The target is the SpoVT-AbrB domain-containing protein from Bacillota.

Target sequence: MSAIKVKSVKPLKNQILEVEFVNKEVKLYDVKQLFEEFEDYKLLMNDDIFNLVHVDCGGSAIVFNEDLDITEHELYENGVSQTKIVNKTLYKNGQGRIGSKINIPLGWIQHLGVTEEDQEIQLTFLGDKIIIQK

Starting minibinder sequence: MIKVEVEGKILYAERSRSGLVIYLYTEEGEKYMSLMSKDKGSDPVTAEEVEKSIAIYKKRNPNTTIRLIEQ

Structure prediction before any mutation:
């Protein structure tokens, strides 16, 4: 339980924040989880307020306005990690060649904006990583 | 100053400048963690406020041992 400073924050759709920490971890934080117990945060349903978010206090908080902030501790502890271990499956296809696949969490693909109307996605191989982007 | 024990560690509670957060500091003055406050308040933080915030924290983090220390 030590402070890990916020490096950057990006407002996404549906009141979700993409939070990058100085240790390179990235977490998605849904501000709606605050609404049941912390009613002041319901103001964040207003996109004009939600989209004002920026890193402040040297990374100890993100700020929407003078009256609304969220600390790095809350973001780190209650954010959802964007690293997931998935099983890689090797298989023999109908031509006898080795095939490979991975299952990408549906919520991640939906968040990228993959829809029934727009199903294309880019893969970029960088030697030690694969970037998947819309 | 209001004391909180978290996993055996003694911490000291102080409200943030925004009033929506209660910081828990070590004896050395280092910010150790924070609690979200149910009500936007002003300094100084009260034992009642800390207890309410602890109760909410435990609901959200059930595996954490945290309690208000009697003054």
């Amino acid at each position: 339980m030590s402070a890990i400073k916020v490096k950057s924050v990006k407002p996404l759709k549906n009141q979700i924040l993409e939070v990058e920490f100085v240790n390179k971890e990235v977490k998605l934080y849904d501000v709606k989880q605050l609404f049941e117990e912390f009613e002041d945060y319901k103001l964040l349903m207003n996109d004009d307020i939600f989209n004002l978010v920026h890193v402040d206090c040297g990374g100890s908080a993100i700020v929407f306005n003078e009256d609304l902030d969220i600390t790095e501790h809350e973001l780190y502890e209650n954010g959802v990690s964007q690293t997931k271990i998935v099983n890689k499956t090797l298989y023999k296809n109908g031509q006898g060649r080795i095939g490979s696949k991975i299952n990408i969490p549906l919520g991640w693909i939906q968040h990228l904006g993959v829809t029934e109307e727009d199903q294309e996605i880019q893969l970029t191989f960088l030697g030690d990583k694969i970037i998947i982007q819309k | 100053m209001i004391k909180v024990e978290v996993e055996g560690k003694i911490l000291y509670a102080e409200r943030s400048r925004s009033g929506l957060v209660i910081y828990l500091y070590t004896e050395e003055g280092e910010k150790y963690m924070s609690l979200m406050s149910k009500d936007k308040g002003s300094d100084p933080v009260t034992a009642e406020e800390v207890e309410k915030s602890i109760a909410i924290y435990k609901k959200r983090n059930p595996n954490t041992t945290i309690r208000l220390i009697e003054q």

Every structure and binding outcome described here is a computational prediction, not a measurement.

## Variant 1

The binder substitutions V21->T + R60->L reduce predicted binding relative to the starting design, which serves as the template. In the template, V21 rests against target T71, while R60 hydrogen-bonds to target Q33 and forms a salt bridge with E74. The variant cannot be placed reliably on the target. Leucine cannot supply arginine's polar bonds, a plausible cost, though either substitution could be responsible.

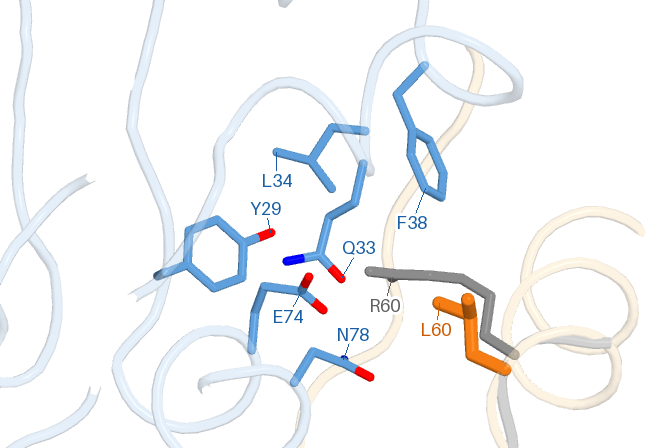
R60->L overlaid on the template's pose near target Q33 and E74, with the old side chain gray, the new one orange and target residues blue. Here and below, any dashes link polar atoms that lie close in one sampled model; only those that persist from model to model count as bonds in the text.

## Variant 2

With S34->R + N61->R, predicted affinity falls. The binder's S34, on strand 4, hydrogen-bonds to target T71, whereas its loop residue N61 only grazes target E77 and N78. Arginine may be too bulky for the serine's place, but the variant has no dependable binding geometry to confirm this.

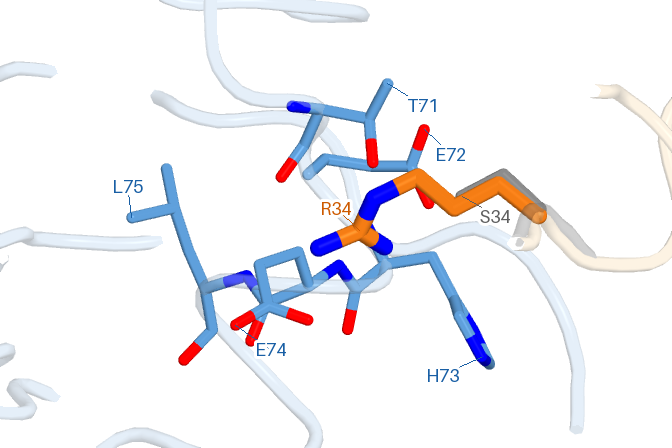
S34->R superimposed on the template's pose beside target T71, E72 and H73.

## Variant 3

L20->F + K59->E scores below the template. Binder loop residue L20 lies against target D40, Y41 and L68, and K59 on the binder's helix pairs with target E37. The variant's placement is uncertain, although a glutamate facing E37 would be expected to turn attraction into repulsion.

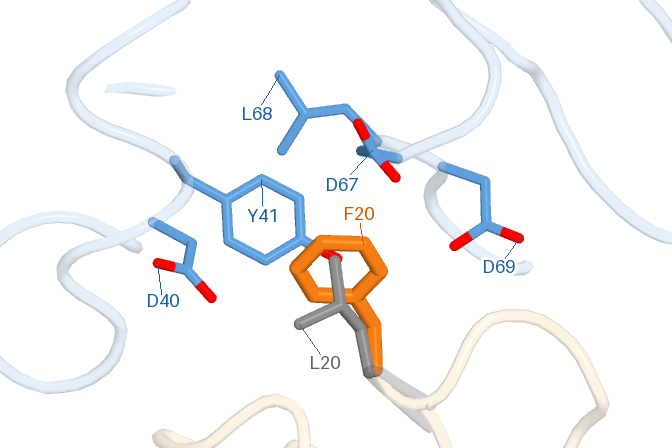
L20->F laid onto the template's pose among target D40, Y41 and L68.

## Variant 4

Predicted affinity decreases with I56->F + R60->E. On the template's helix, I56 contacts target E37 and F38, and R60 bonds to target Q33 and E74. No trustworthy complex emerges for the variant. Charge reversal opposite E74 is a likely burden, and the larger ring at binder position 56 may add to it.

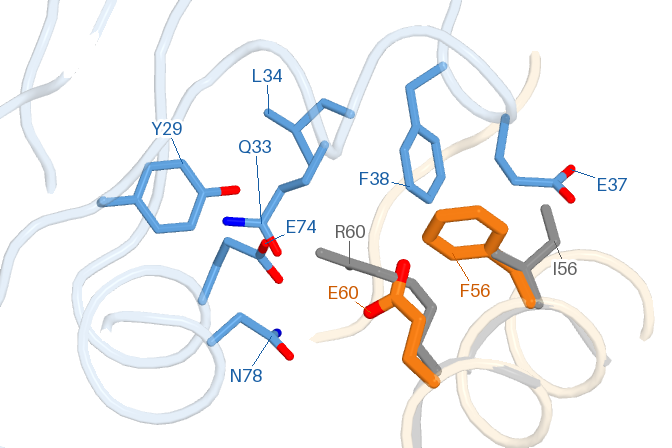
I56->F + R60->E overlaid on the template's pose near target Q33, E37, F38 and E74.

## Variant 5

Y32->I + K38->P improves predicted binding and becomes the template. On binder strand 4, isoleucine only brushes the target's N-terminus, where tyrosine packed against M1. In the following binder loop, P38 trades lysine's salt bridge to target E37 for packing against F38. Proline may help by covering that ring and stiffening the loop, but the two substitutions are not tested separately.

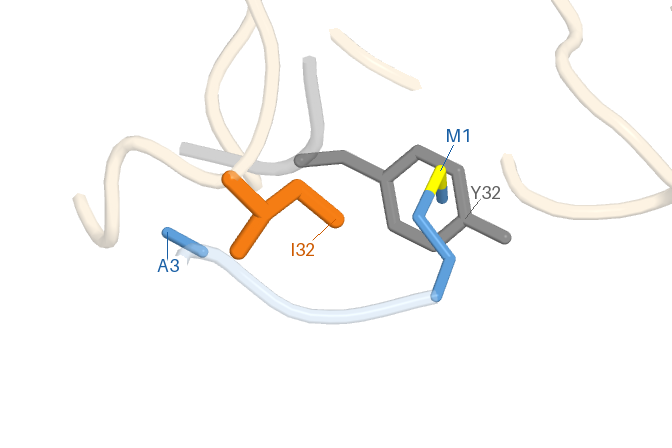
Y32->I beside target M1 and A3.

## Variant 6

Predicted affinity rises with V21->W, which is carried forward. From binder strand 3, valine reaches only target T71. Tryptophan keeps that contact, extends to target L34, F38, I70 and E74, and hydrogen-bonds to Y41 and D69. Its large ring appears to fill a partly hydrophobic space that valine leaves open. Elsewhere, binder E30 gains a hydrogen bond to target S2, and binder K31 a salt bridge to target E72.

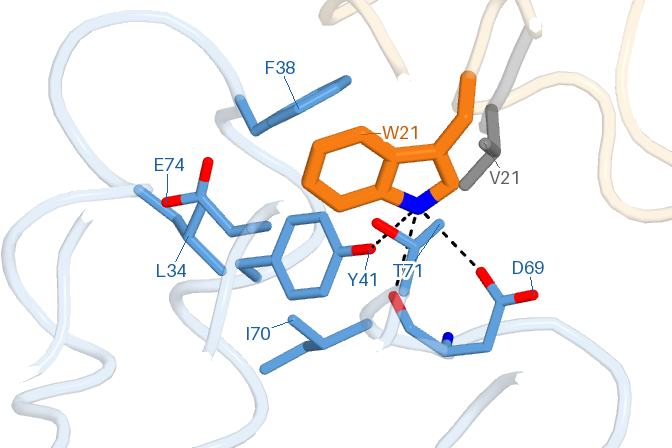
V21->W among target L34, F38, Y41, D69, I70, T71 and E74.

## Variant 7

R60->T sharply reduces predicted binding. Threonine loses arginine's bonds to target Q33 and E74 and scarcely reaches N78, while binder Y57 stops packing against target E77. This single substitution isolates the value of R60. Together with the leucine and glutamate variants, it suggests that the position needs both length and positive charge.

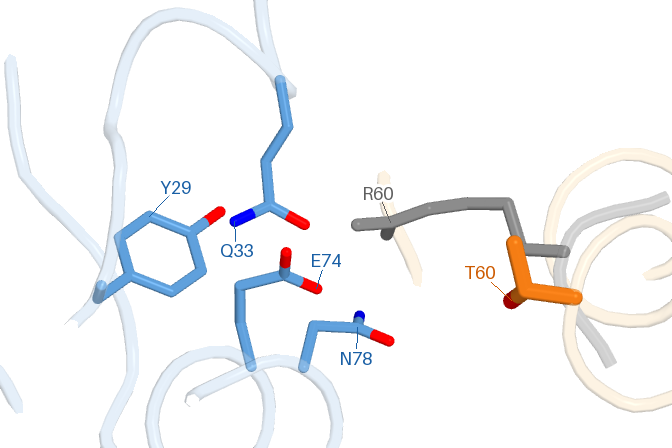
R60->T near target Q33, E74 and N78.

## Variant 8

S34->I + S37->K scores far below the template. Binder S34 hydrogen-bonds to target T71 and, through its backbone, to H73, while binder S37 only skims target F38. The variant has no reliable pose. Both variants that enlarge position 34 fare poorly, suggesting a tight polar site, though each carries a second substitution.

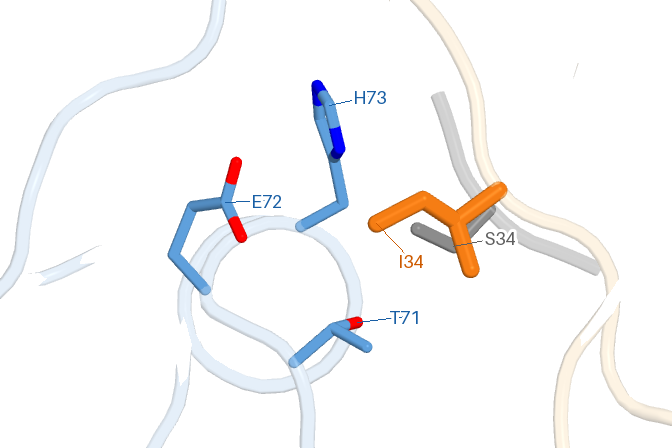
S34->I beside target T71, E72 and H73.

## Variant 9

Predicted affinity falls steeply with N61->F. Both side chains make only marginal contact around target E77, so their own contacts do not explain the drop. However, binder Y57 loses its hydrogen bond and packing with E77, and binder E30 loses its bond to target S2. A bulky hydrophobic ring in this loop may disturb the neighbouring helix.

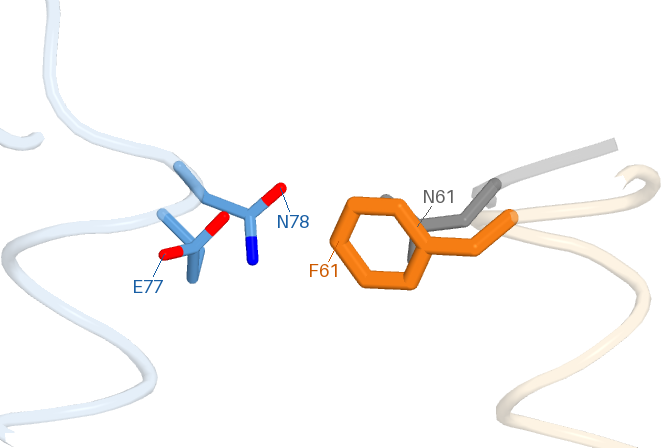
N61->F near target E77 and N78.

## Variant 10

With P38->M + I56->K, predicted binding is reduced. Methionine gives up most of proline's contact with target F38, and lysine replaces packing against target E37 with a salt bridge. Binder M36 also loses target F38, and binder K59 loses target E36. New contacts, including a salt bridge from binder K40 to target D67, apparently do not compensate.

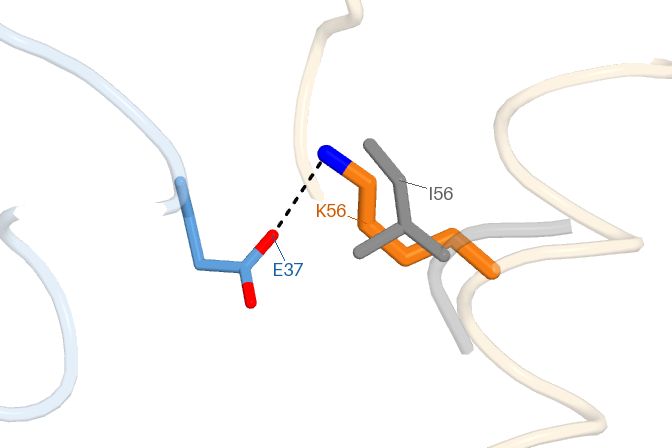
I56->K beside target E37.

## Variant 11

I32->F + M36->Y brings a large decrease in predicted affinity. Phenylalanine gains packing against target M1, and tyrosine contacts target F38 and Y41 where methionine met E37 and F38. Meanwhile binder L20 loses target F38, and binder I56 shifts from target E37 to F38. Tyrosine may crowd its neighbours around that ring, although its effect is not isolated.

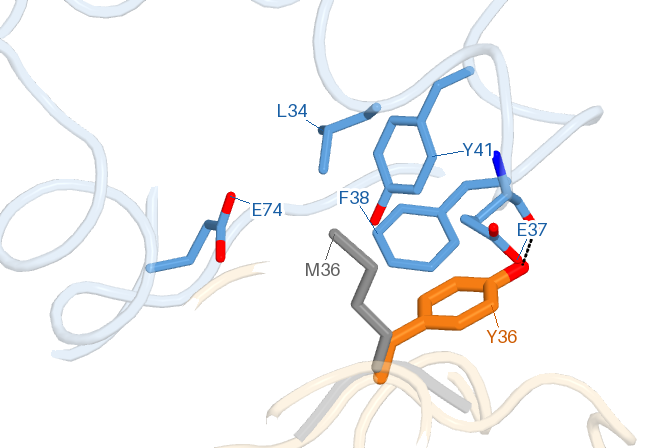
M36->Y among target L34, E37, F38 and Y41.

## Variant 12

Predicted affinity increases greatly with L20->N + I32->Y, and this variant becomes the template. Asparagine retains leucine's packing against target F38 and Y41, gives up L68, and adds hydrogen bonds to Y41, D69 and the backbone of D67. A small amide seems well suited to these polar groups.

The restored binder Y32 packs against target M1 and hydrogen-bonds to its backbone. Binder Y23 gains a bond to the backbone of target S60, while binder W21 loses its bond to target Y41. The improvement belongs to the pair of substitutions.

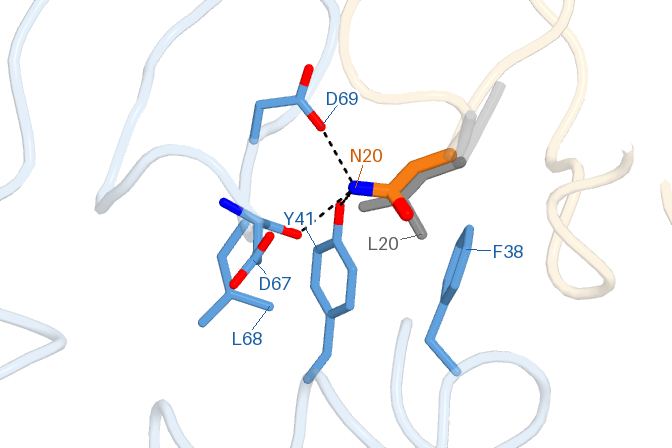
L20->N among target F38, Y41, D67 and D69.

## Variant 13

K40->R + K59->P leaves predicted binding essentially unchanged, so the template stays. Arginine preserves the binder loop's salt bridge to target D40 and adds contact with F38. Proline loses lysine's salt bridges to target E36 and E37. Either those bridges matter little or gains elsewhere offset their loss.

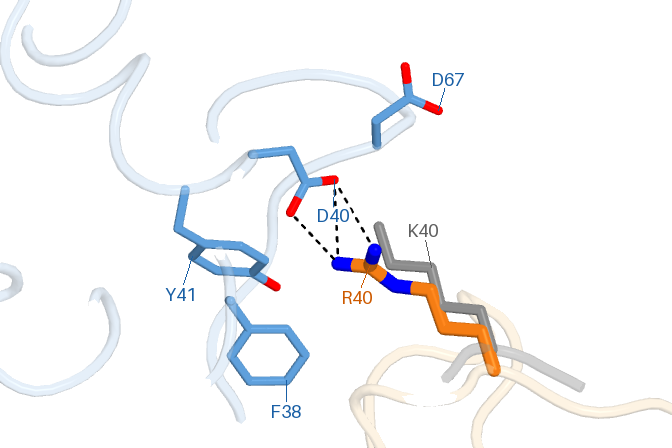
K40->R near target F38 and D40.

## Variant 14

N61->S scores about level with the template and is not kept. Serine, like asparagine, hardly meets target E77, and binder R60 gains contact with target N78. Set against the phenylalanine and arginine variants, this suggests that the loop accommodates small polar residues more readily than large ones.

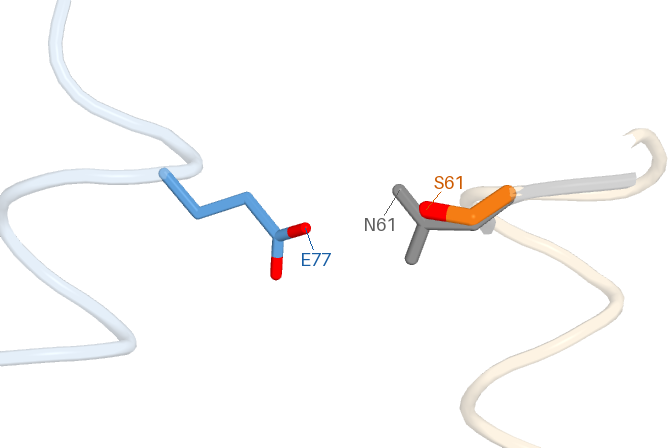
N61->S beside target E77.

## Variant 15

Predicted affinity falls with Y32->K + M36->F. Lysine loses tyrosine's hydrogen bond and packing at target M1. Phenylalanine adds target L34 and E74 to methionine's contacts, but binder W21 loses target L34 and F38. The two binder rings may compete for the same surface, consistent with the crowding suspected for tyrosine at position 36.

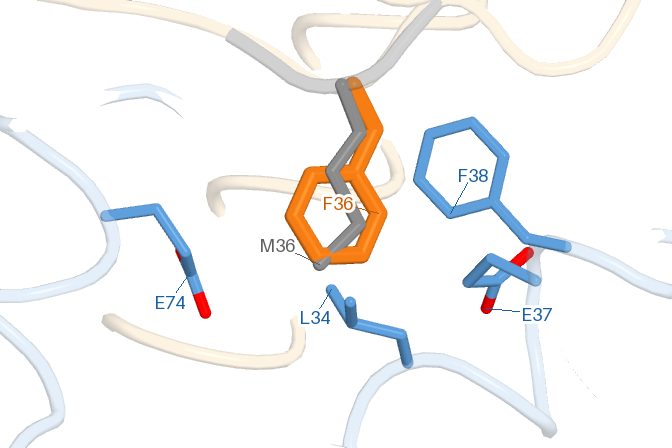
M36->F among target L34, E37, F38 and E74.

## Variant 16

Predicted binding is about unchanged by Y32->F + S37->L, and the template is retained. Phenylalanine lacks tyrosine's hydrogen bond and only brushes target M1. Leucine, like serine, has minimal contact with target F38, and binder K40 loses its salt bridge to target D40. Neither lost bond appears essential in this setting.

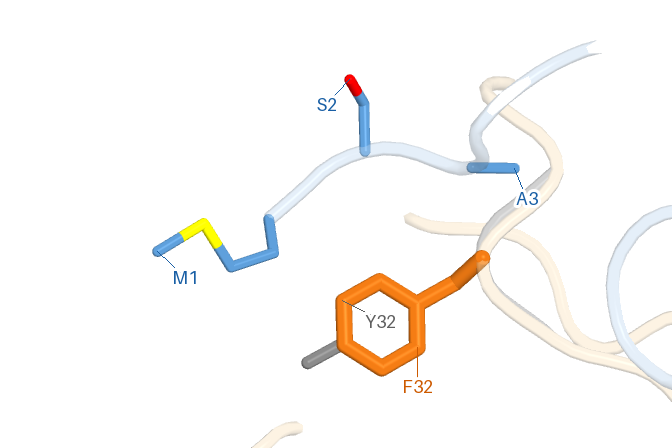
Y32->F near target M1, S2 and A3.

## What the predictions favor

The best design is variant 12, which differs from the start by L20->N + V21->W + K38->P. It scores far above the starting design, and its interface is predicted with confidence.

Final sequence: MIKVEVEGKILYAERSRSGNWIYLYTEEGEKYMSLMSPDKGSDPVTAEEVEKSIAIYKKRNPNTTIRLIEQ

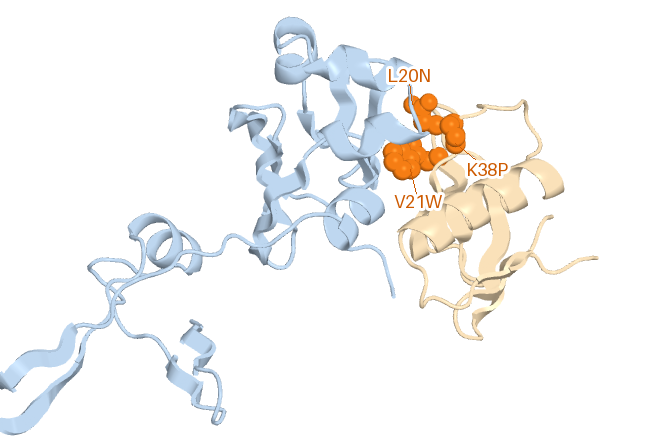
The final complex, with the target pale blue, the binder pale orange and side chains that differ from the start as orange spheres.

The predictions favor a binder that covers the target's L34, F38 and Y41 patch while bonding to the polar groups around it. The clearest evidence, from single substitutions, supports tryptophan at binder position 21 and arginine at 60, the latter facing target Q33 and E74. Paired substitutions give less direct support to a hydrogen-bonding amide at binder position 20, a small hydroxyl side chain at 34, flexible methionine at 36, proline at 38 and isoleucine at 56. Binder Y57 is never varied, but its contact with target E77 weakens in two steep declines, so it seems worth preserving.

There appears to be some latitude at binder positions 32, 37, 40 and 59. The predictions disfavor shortening R60, placing acidic residues opposite target E37 or E74, adding bulk at binder positions 34 or 61, and putting an aromatic ring at 36 alongside W21.